# Substitutions in a minibinder against Cmr5

The target is the CRISPR type III-B/RAMP module-associated protein Cmr5 from Acetobacteraceae: MKEIEWSPTSGADAGKKFVITRMSAFAADKWARHTIKALIQAGVKVPPSGIKAGLLGMSGLAMNIFGYMDNEECDKAFEALMKCAKIVRAGTVPSEILDADIDDAETLVKLREEAFKLHVDFFKAAAYQISPLVAALTPQGDTANPQAA

The starting design is a helical minibinder of 94 residues: HLSMAEIYKLAIKLLSEYLKDEGIPEDLIHALAHGVTFAVNAMGKNADEAYEKLMEFIKEAEKDDKEFGEALRKIVEKNKEKIKEIFDILMKQQ

A model of the two together, with the target as the first chain:
């Protein structure tokens, strides 16, 4: 899924129309890897089996992982997600969101959440690839497999 | 006042120590530490509320992976009082 429409249903921004488009595959891959590395640098592990357990699923809990980052890394990750969103003004093509288009803080929160959902597969792949852990220490990876040595 | 990452690291240490006799795989310890950290960060008023938030996290995990989530639930329910003691310690850091 590469694109969705979303509209707030309540509040001051109700009825505004947004289009959210996934980053290009190369940008999504880079963003996901940088984001996972920011978590690793914060001393947080994202184990492969934890990815399946909804830590990084489509639930609202997945956005909590960004709370582990310092402000600069979180801002970078969120800025990239917000760049996925455009506004559709009456009869126009999707356009850049201007400050005056957003009246509710919740609208920005929801736009970031919707954008993140489009990138979950890239984020899961990056977490699996570069947040590995010593296979001998995890139940899934602790197989006494000579390849893991 | 600890950051989320600092709470997570402390949660790892506390879970490993308090549950050492359970033989819990490292992968489950890290997943529990995330759930414990999220529960503390949800601004619960006390260990009982934090425990209920942790159970909500586990319910979401069960939706994504039933076996993994059930493993988390079994550990947490069996060790309810130890988990509440960990929450008491962590919430004093806030």

The site lies mainly between target Ala42 and Tyr68, where helices and loops present the charged Lys45, the polar Ser49, several glycines, and hydrophobic side chains such as Val44, Leu55 and Leu61. Every structure here, and every gain, loss or tie, is computed rather than measured.

Each mutant makes one substitution in the template, the best binder up to that point.

## 1. Isoleucine 12 to aspartate

Is isoleucine 12 to aspartate an improvement over the starting design?

Yes, it is a predicted improvement. On binder helix 1, Ile12 makes no lasting contact with the target, whereas Asp12 forms a salt bridge with target Lys45. Binder Tyr8 also gains contact with that lysine, and binder His34 with target Val44, while binder Ala61 leaves target Ala53. The charge pairing probably drives the gain. This mutant becomes the template.

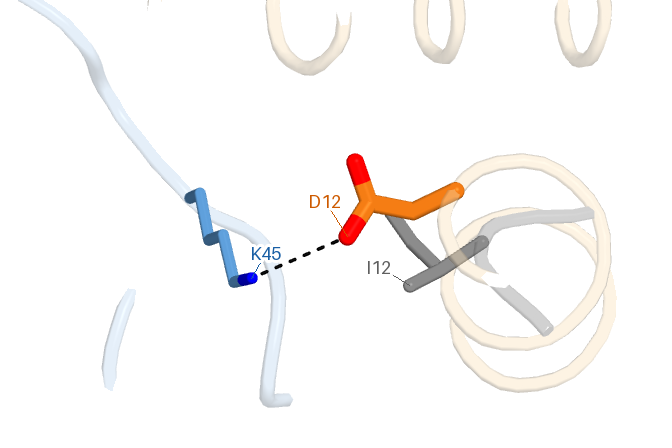
Isoleucine 12 to aspartate beside target Lys45, with the old side chain gray, the new one orange and the target blue. Dashes in these pictures mark polar contacts in a single prediction; some don't hold up in repeat predictions, and the text doesn't count them.

## 2. Aspartate 64 to histidine

Is aspartate 64 to histidine a favourable change for binding?

No, it is modelled as unfavourable. Asp64, on binder helix 3, lies against target Gly57 and Met58 and hydrogen-bonds to the Met58 backbone. His64 touches target Gly54 and Met58 but lacks that bond, suggesting that a compact carboxylate suits this loop better than a ring.

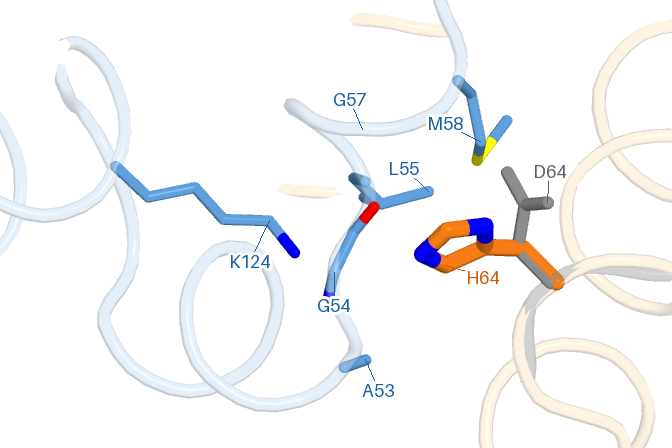
Aspartate 64 to histidine near target Gly54, Gly57 and Met58, with the old binder laid onto the new pose.

## 3. Alanine 5 to leucine

Would alanine 5 to leucine hurt the binder's hold on the target?

Yes, it is predicted to hurt. On binder helix 1, Leu5 keeps alanine's contact with target Ala42 and also reaches target Tyr68. However, binder Tyr8 loses target Val44 and Lys45, and binder Lys9 loses target Gly43. The extra bulk may prop its neighbours away from the surface.

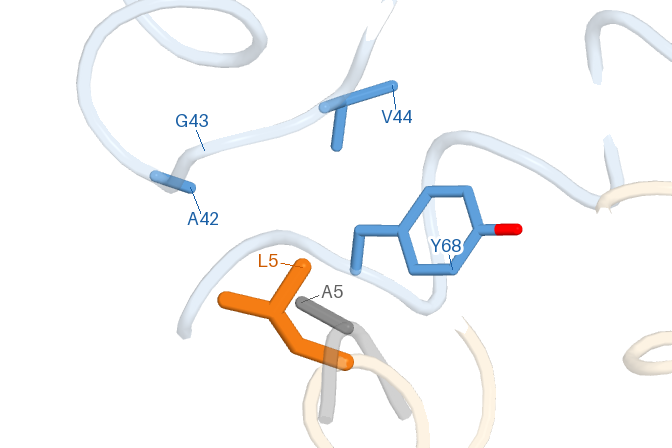
Alanine 5 to leucine with target Ala42, Gly43, Val44 and Tyr68.

## 4. Histidine 34 to phenylalanine

What happens to binding on changing histidine 34 to phenylalanine?

Predicted binding falls sharply. His34, on binder helix 2, nestles against target Val44, Leu55 and Tyr68, and hydrogen-bonds to Tyr68 and the target Lys45 backbone. The mutant cannot be placed on the target with confidence. Phenylalanine is aromatic too, but lacks the ring nitrogens, so the missing hydrogen bonds are a likely cause.

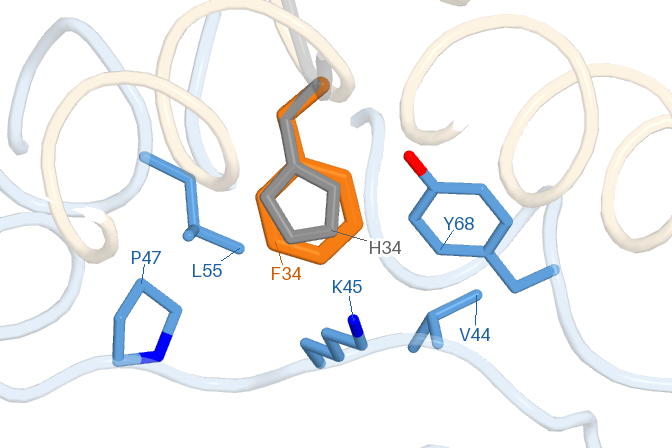
Histidine 34 to phenylalanine, laid onto the earlier design's pose, near target Val44, Lys45, Leu55 and Tyr68.

## 5. Alanine 61 to serine

Is complex formation favoured or disfavoured by alanine 61 to serine?

Neither: predicted binding is about the same. Ala61, on binder helix 3, has no steady partner in this template, and Ser61 only grazes target Leu56 and Gly57. The added hydroxyl seems to find little to do. The template keeps alanine.

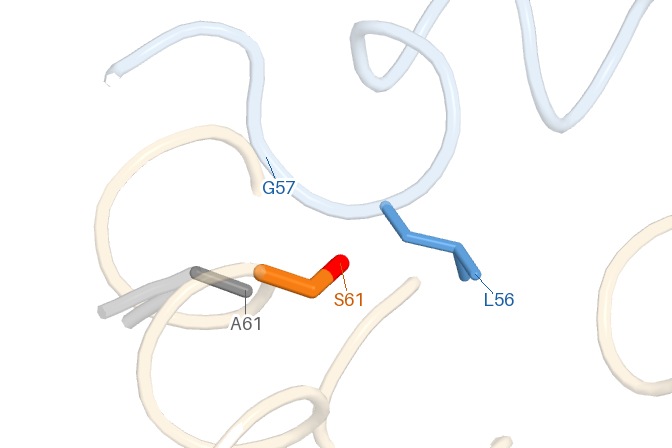
Alanine 61 to serine beside target Leu56 and Gly57.

## 6. Phenylalanine 38 to tyrosine

Does phenylalanine 38 to tyrosine improve on the template?

No, it is a predicted step backward. Phe38, on binder helix 2, rests against target Asn64 and Tyr68. Tyr38 keeps the first but trades the second for target Leu61, while binder Phe57 picks up target Gly54. Making room for the hydroxyl may draw the ring away from a useful aromatic partner.

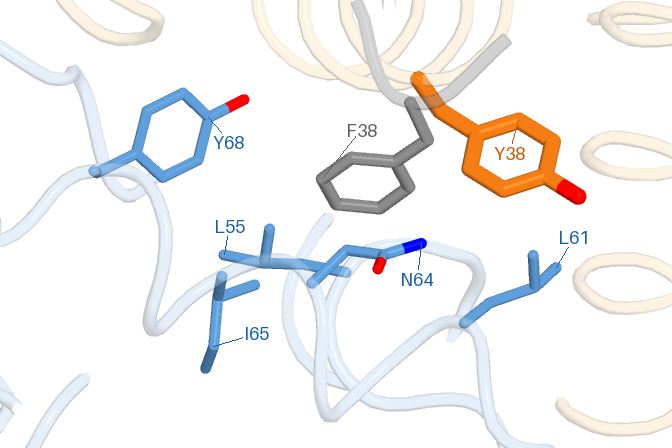
Phenylalanine 38 to tyrosine among target Leu61, Asn64 and Tyr68.

## 7. Phenylalanine 68 to isoleucine

Is phenylalanine 68 to isoleucine a favourable substitution?

Yes, it is computed to be highly favourable. On binder helix 4, Phe68 touches target Ser49 and Ala53. Ile68 keeps both and adds target Lys52, which binder Asp65 now reaches too. The smaller, branched side chain plausibly fits more snugly against this target helix. This mutant becomes the template.

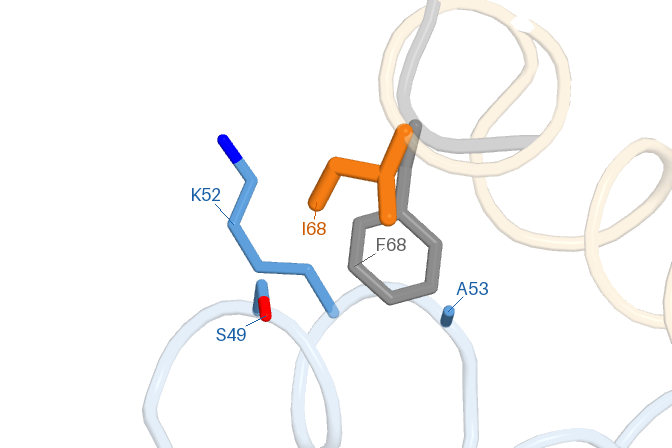
Phenylalanine 68 to isoleucine near target Ser49, Lys52 and Ala53, with the old binder laid onto the new pose.

## 8. Aspartate 27 to serine

Would aspartate 27 to serine hurt binding?

Yes, it is expected to hurt badly. Asp27, on binder helix 2, sits against target Pro48 and Ser49, hydrogen-bonding to both the side chain and backbone of that serine. Ser27 merely brushes target Pro47, Ile51 and Asp142, and the pose shifts. Binder Phe38 gains target Leu55, but binder Asp65 and Ile68 leave target Lys52, and binder Asp64 loses a hydrogen bond to the target Ser59 backbone. The Asp27 carboxylate appears to hold the wider interface in register.

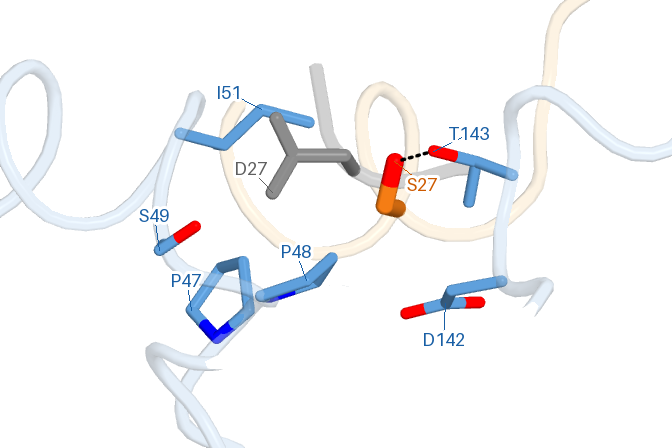
Aspartate 27 to serine with target Pro47, Pro48, Ser49, Ile51 and Asp142.

## 9. Aspartate 12 to leucine

How does binding respond to changing aspartate 12 to leucine?

Modelled binding decreases. The salt bridge to target Lys45 disappears, and binder Leu12 finds no stable contact. Binder Ala5 also loses target Ala42, and binder Asp64 its bond to the target Ser59 backbone. Leucine, like isoleucine, ranks below aspartate here, which points to the value of the negative charge.

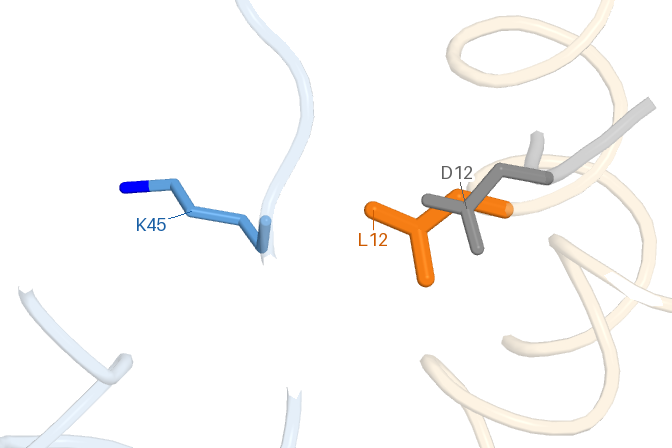
Aspartate 12 to leucine beside target Lys45.

## 10. Phenylalanine 38 to aspartate

Does phenylalanine 38 to aspartate favour or disfavour the complex?

It strongly disfavours it in the prediction. Binder Phe38 lies against target Asn64 and Tyr68, whereas the Asp38 mutant yields no reliable pose from which to read contacts. A short, charged group presumably cannot replace the ring's surface and is costly to bury.

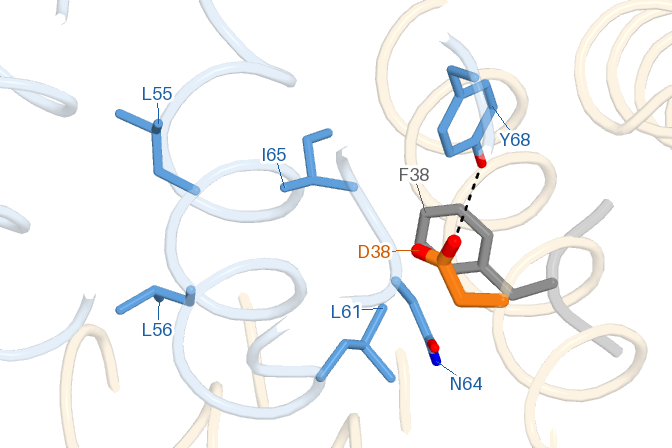
Phenylalanine 38 to aspartate with target Leu55, Leu61, Asn64 and Tyr68.

## 11. Aspartate 27 to threonine

Is aspartate 27 to threonine an improvement over the template?

No, it is modelled as a large step backward. Binder Thr27 only skims target Pro47 and Ser49, without aspartate's hydrogen bonds. Binder Met4 gains target Asn64, but binder Ala5 and Asp64 lose target Ala42 and Ala53, respectively. As with serine, a short neutral hydroxyl seems a poor stand-in for the carboxylate.

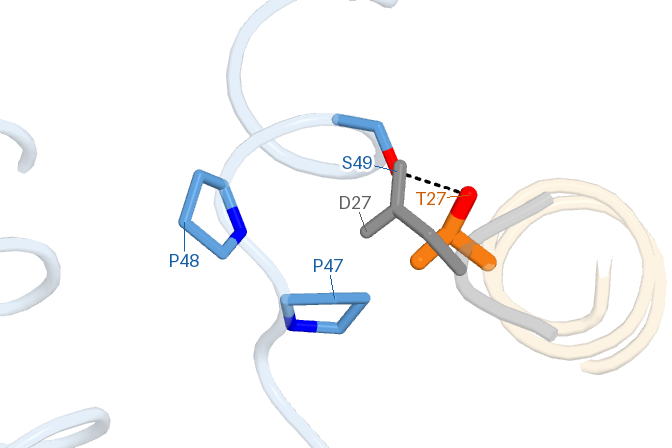
Aspartate 27 to threonine beside target Pro47, Pro48 and Ser49.

## 12. Histidine 34 to leucine

Is histidine 34 to leucine favourable for binding?

No, it is predicted to be very unfavourable. Binder His34 hydrogen-bonds to target Tyr68 and the Lys45 backbone, which leucine's side chain cannot do, and no trustworthy pose emerges. With both aromatic and aliphatic replacements faring poorly, hydrophobic bulk alone looks insufficient.

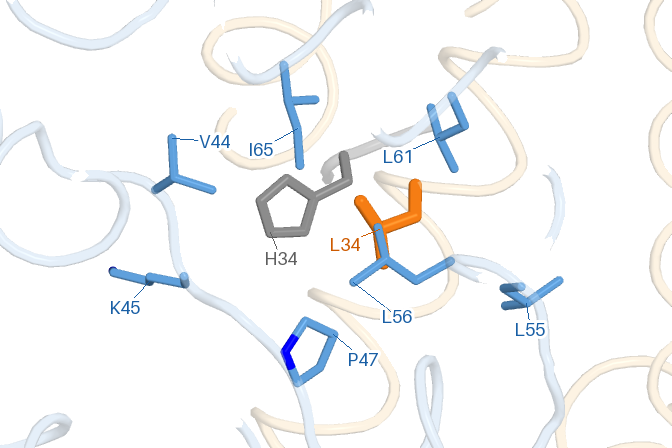
Histidine 34 to leucine near target Val44, Lys45, Pro47 and Leu55.

## 13. Alanine 31 to leucine

Would alanine 31 to leucine hurt the binder's hold on the target?

No, it is actually expected to help. Ala31, on binder helix 2, scarcely reaches the target, while Leu31 settles against target Ser49 and Gly50, probably filling spare room beside the glycine. Binder Phe57 and Glu60 gain target Gly54 and Ser59, respectively, and binder Asp64 hydrogen-bonds to the Gly54 backbone, although binder Asp65 leaves target Lys52. This mutant becomes the template.

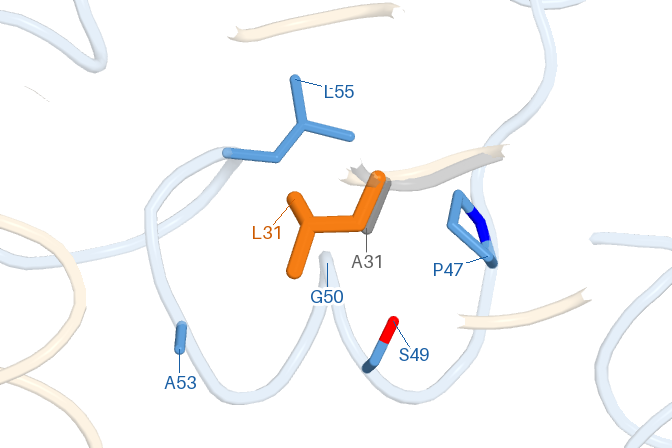
Alanine 31 to leucine with target Pro47, Ser49, Gly50, Ala53 and Leu55.

## 14. Phenylalanine 38 to glycine

What does phenylalanine 38 to glycine do to binding?

Computed binding drops steeply. Binder Gly38 keeps neither of the ring's contacts with target Asn64 and Tyr68, and the binder shifts. Its Asp27 slips toward target Pro47, losing packing and backbone hydrogen bonds with target Ser49, while its Phe57 meets target Met58. Removing the ring probably leaves a gap, and glycine may also loosen the helix.

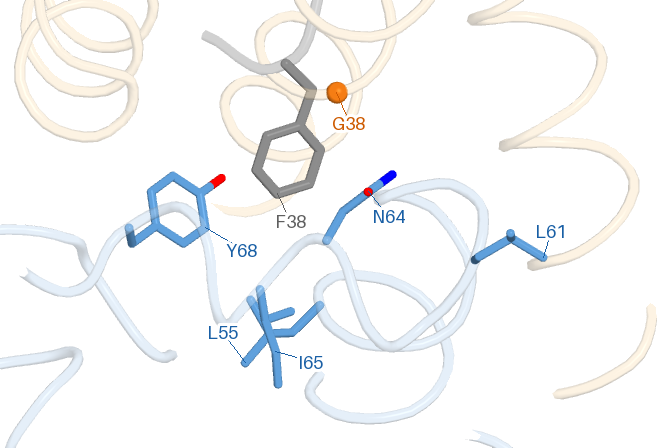
Phenylalanine 38 to glycine with target Leu55, Leu61, Asn64 and Tyr68.

## 15. Methionine 4 to serine

Is complex formation favoured or disfavoured by methionine 4 to serine?

It is predicted to be disfavoured. Met4, on binder helix 1, stretches across target Asn64, Gly67 and Tyr68. Ser4 reaches only Tyr68, apparently being too short to cover the patch. Binder Asp64 also loses target Gly57 and its bond to the target Met58 backbone, a distant effect that the local contacts do not explain.

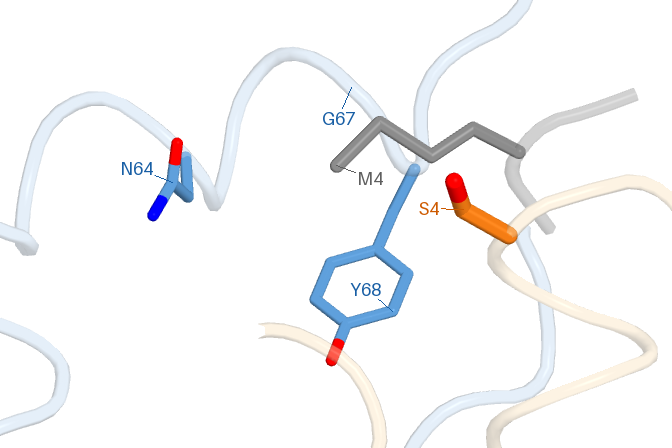
Methionine 4 to serine beside target Asn64, Gly67 and Tyr68.

## What Cmr5 wants from a binder

The best design combines isoleucine 12 to aspartate, phenylalanine 68 to isoleucine and alanine 31 to leucine. It ranks far above the start, with a confidently predicted interface.

Its sequence is: HLSMAEIYKLADKLLSEYLKDEGIPEDLIHLLAHGVTFAVNAMGKNADEAYEKLMEFIKEAEKDDKEIGEALRKIVEKNKEKIKEIFDILMKQQ

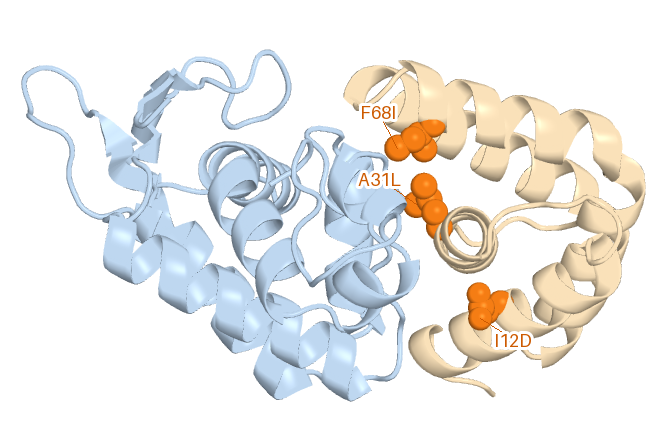
The final complex, with the target pale blue, the binder pale orange and the side chains that differ from the start as orange spheres.

The predictions favour an interface built on binder helix 2. Its Asp27 hydrogen-bonds to target Ser49, its His34 bridges target Tyr68 and the Lys45 backbone, and its Phe38 lays a nonpolar ring against target Asn64 and Tyr68. The largest predicted losses come from small hydroxyl side chains at position 27, nonpolar ones at 34, and aspartate or glycine at 38. Even tyrosine at 38 carries a cost.

Around that core, the models prefer binder Asp12 opposite target Lys45, binder Asp64 against the backbone of the target loop around Met58, and the long binder Met4 across target Gly67 and Tyr68. Hydrophobic size is best matched to each spot on the binder: the predictions favour leucine over alanine at 31, but alanine over leucine at 5, and isoleucine over the bulkier phenylalanine at 68.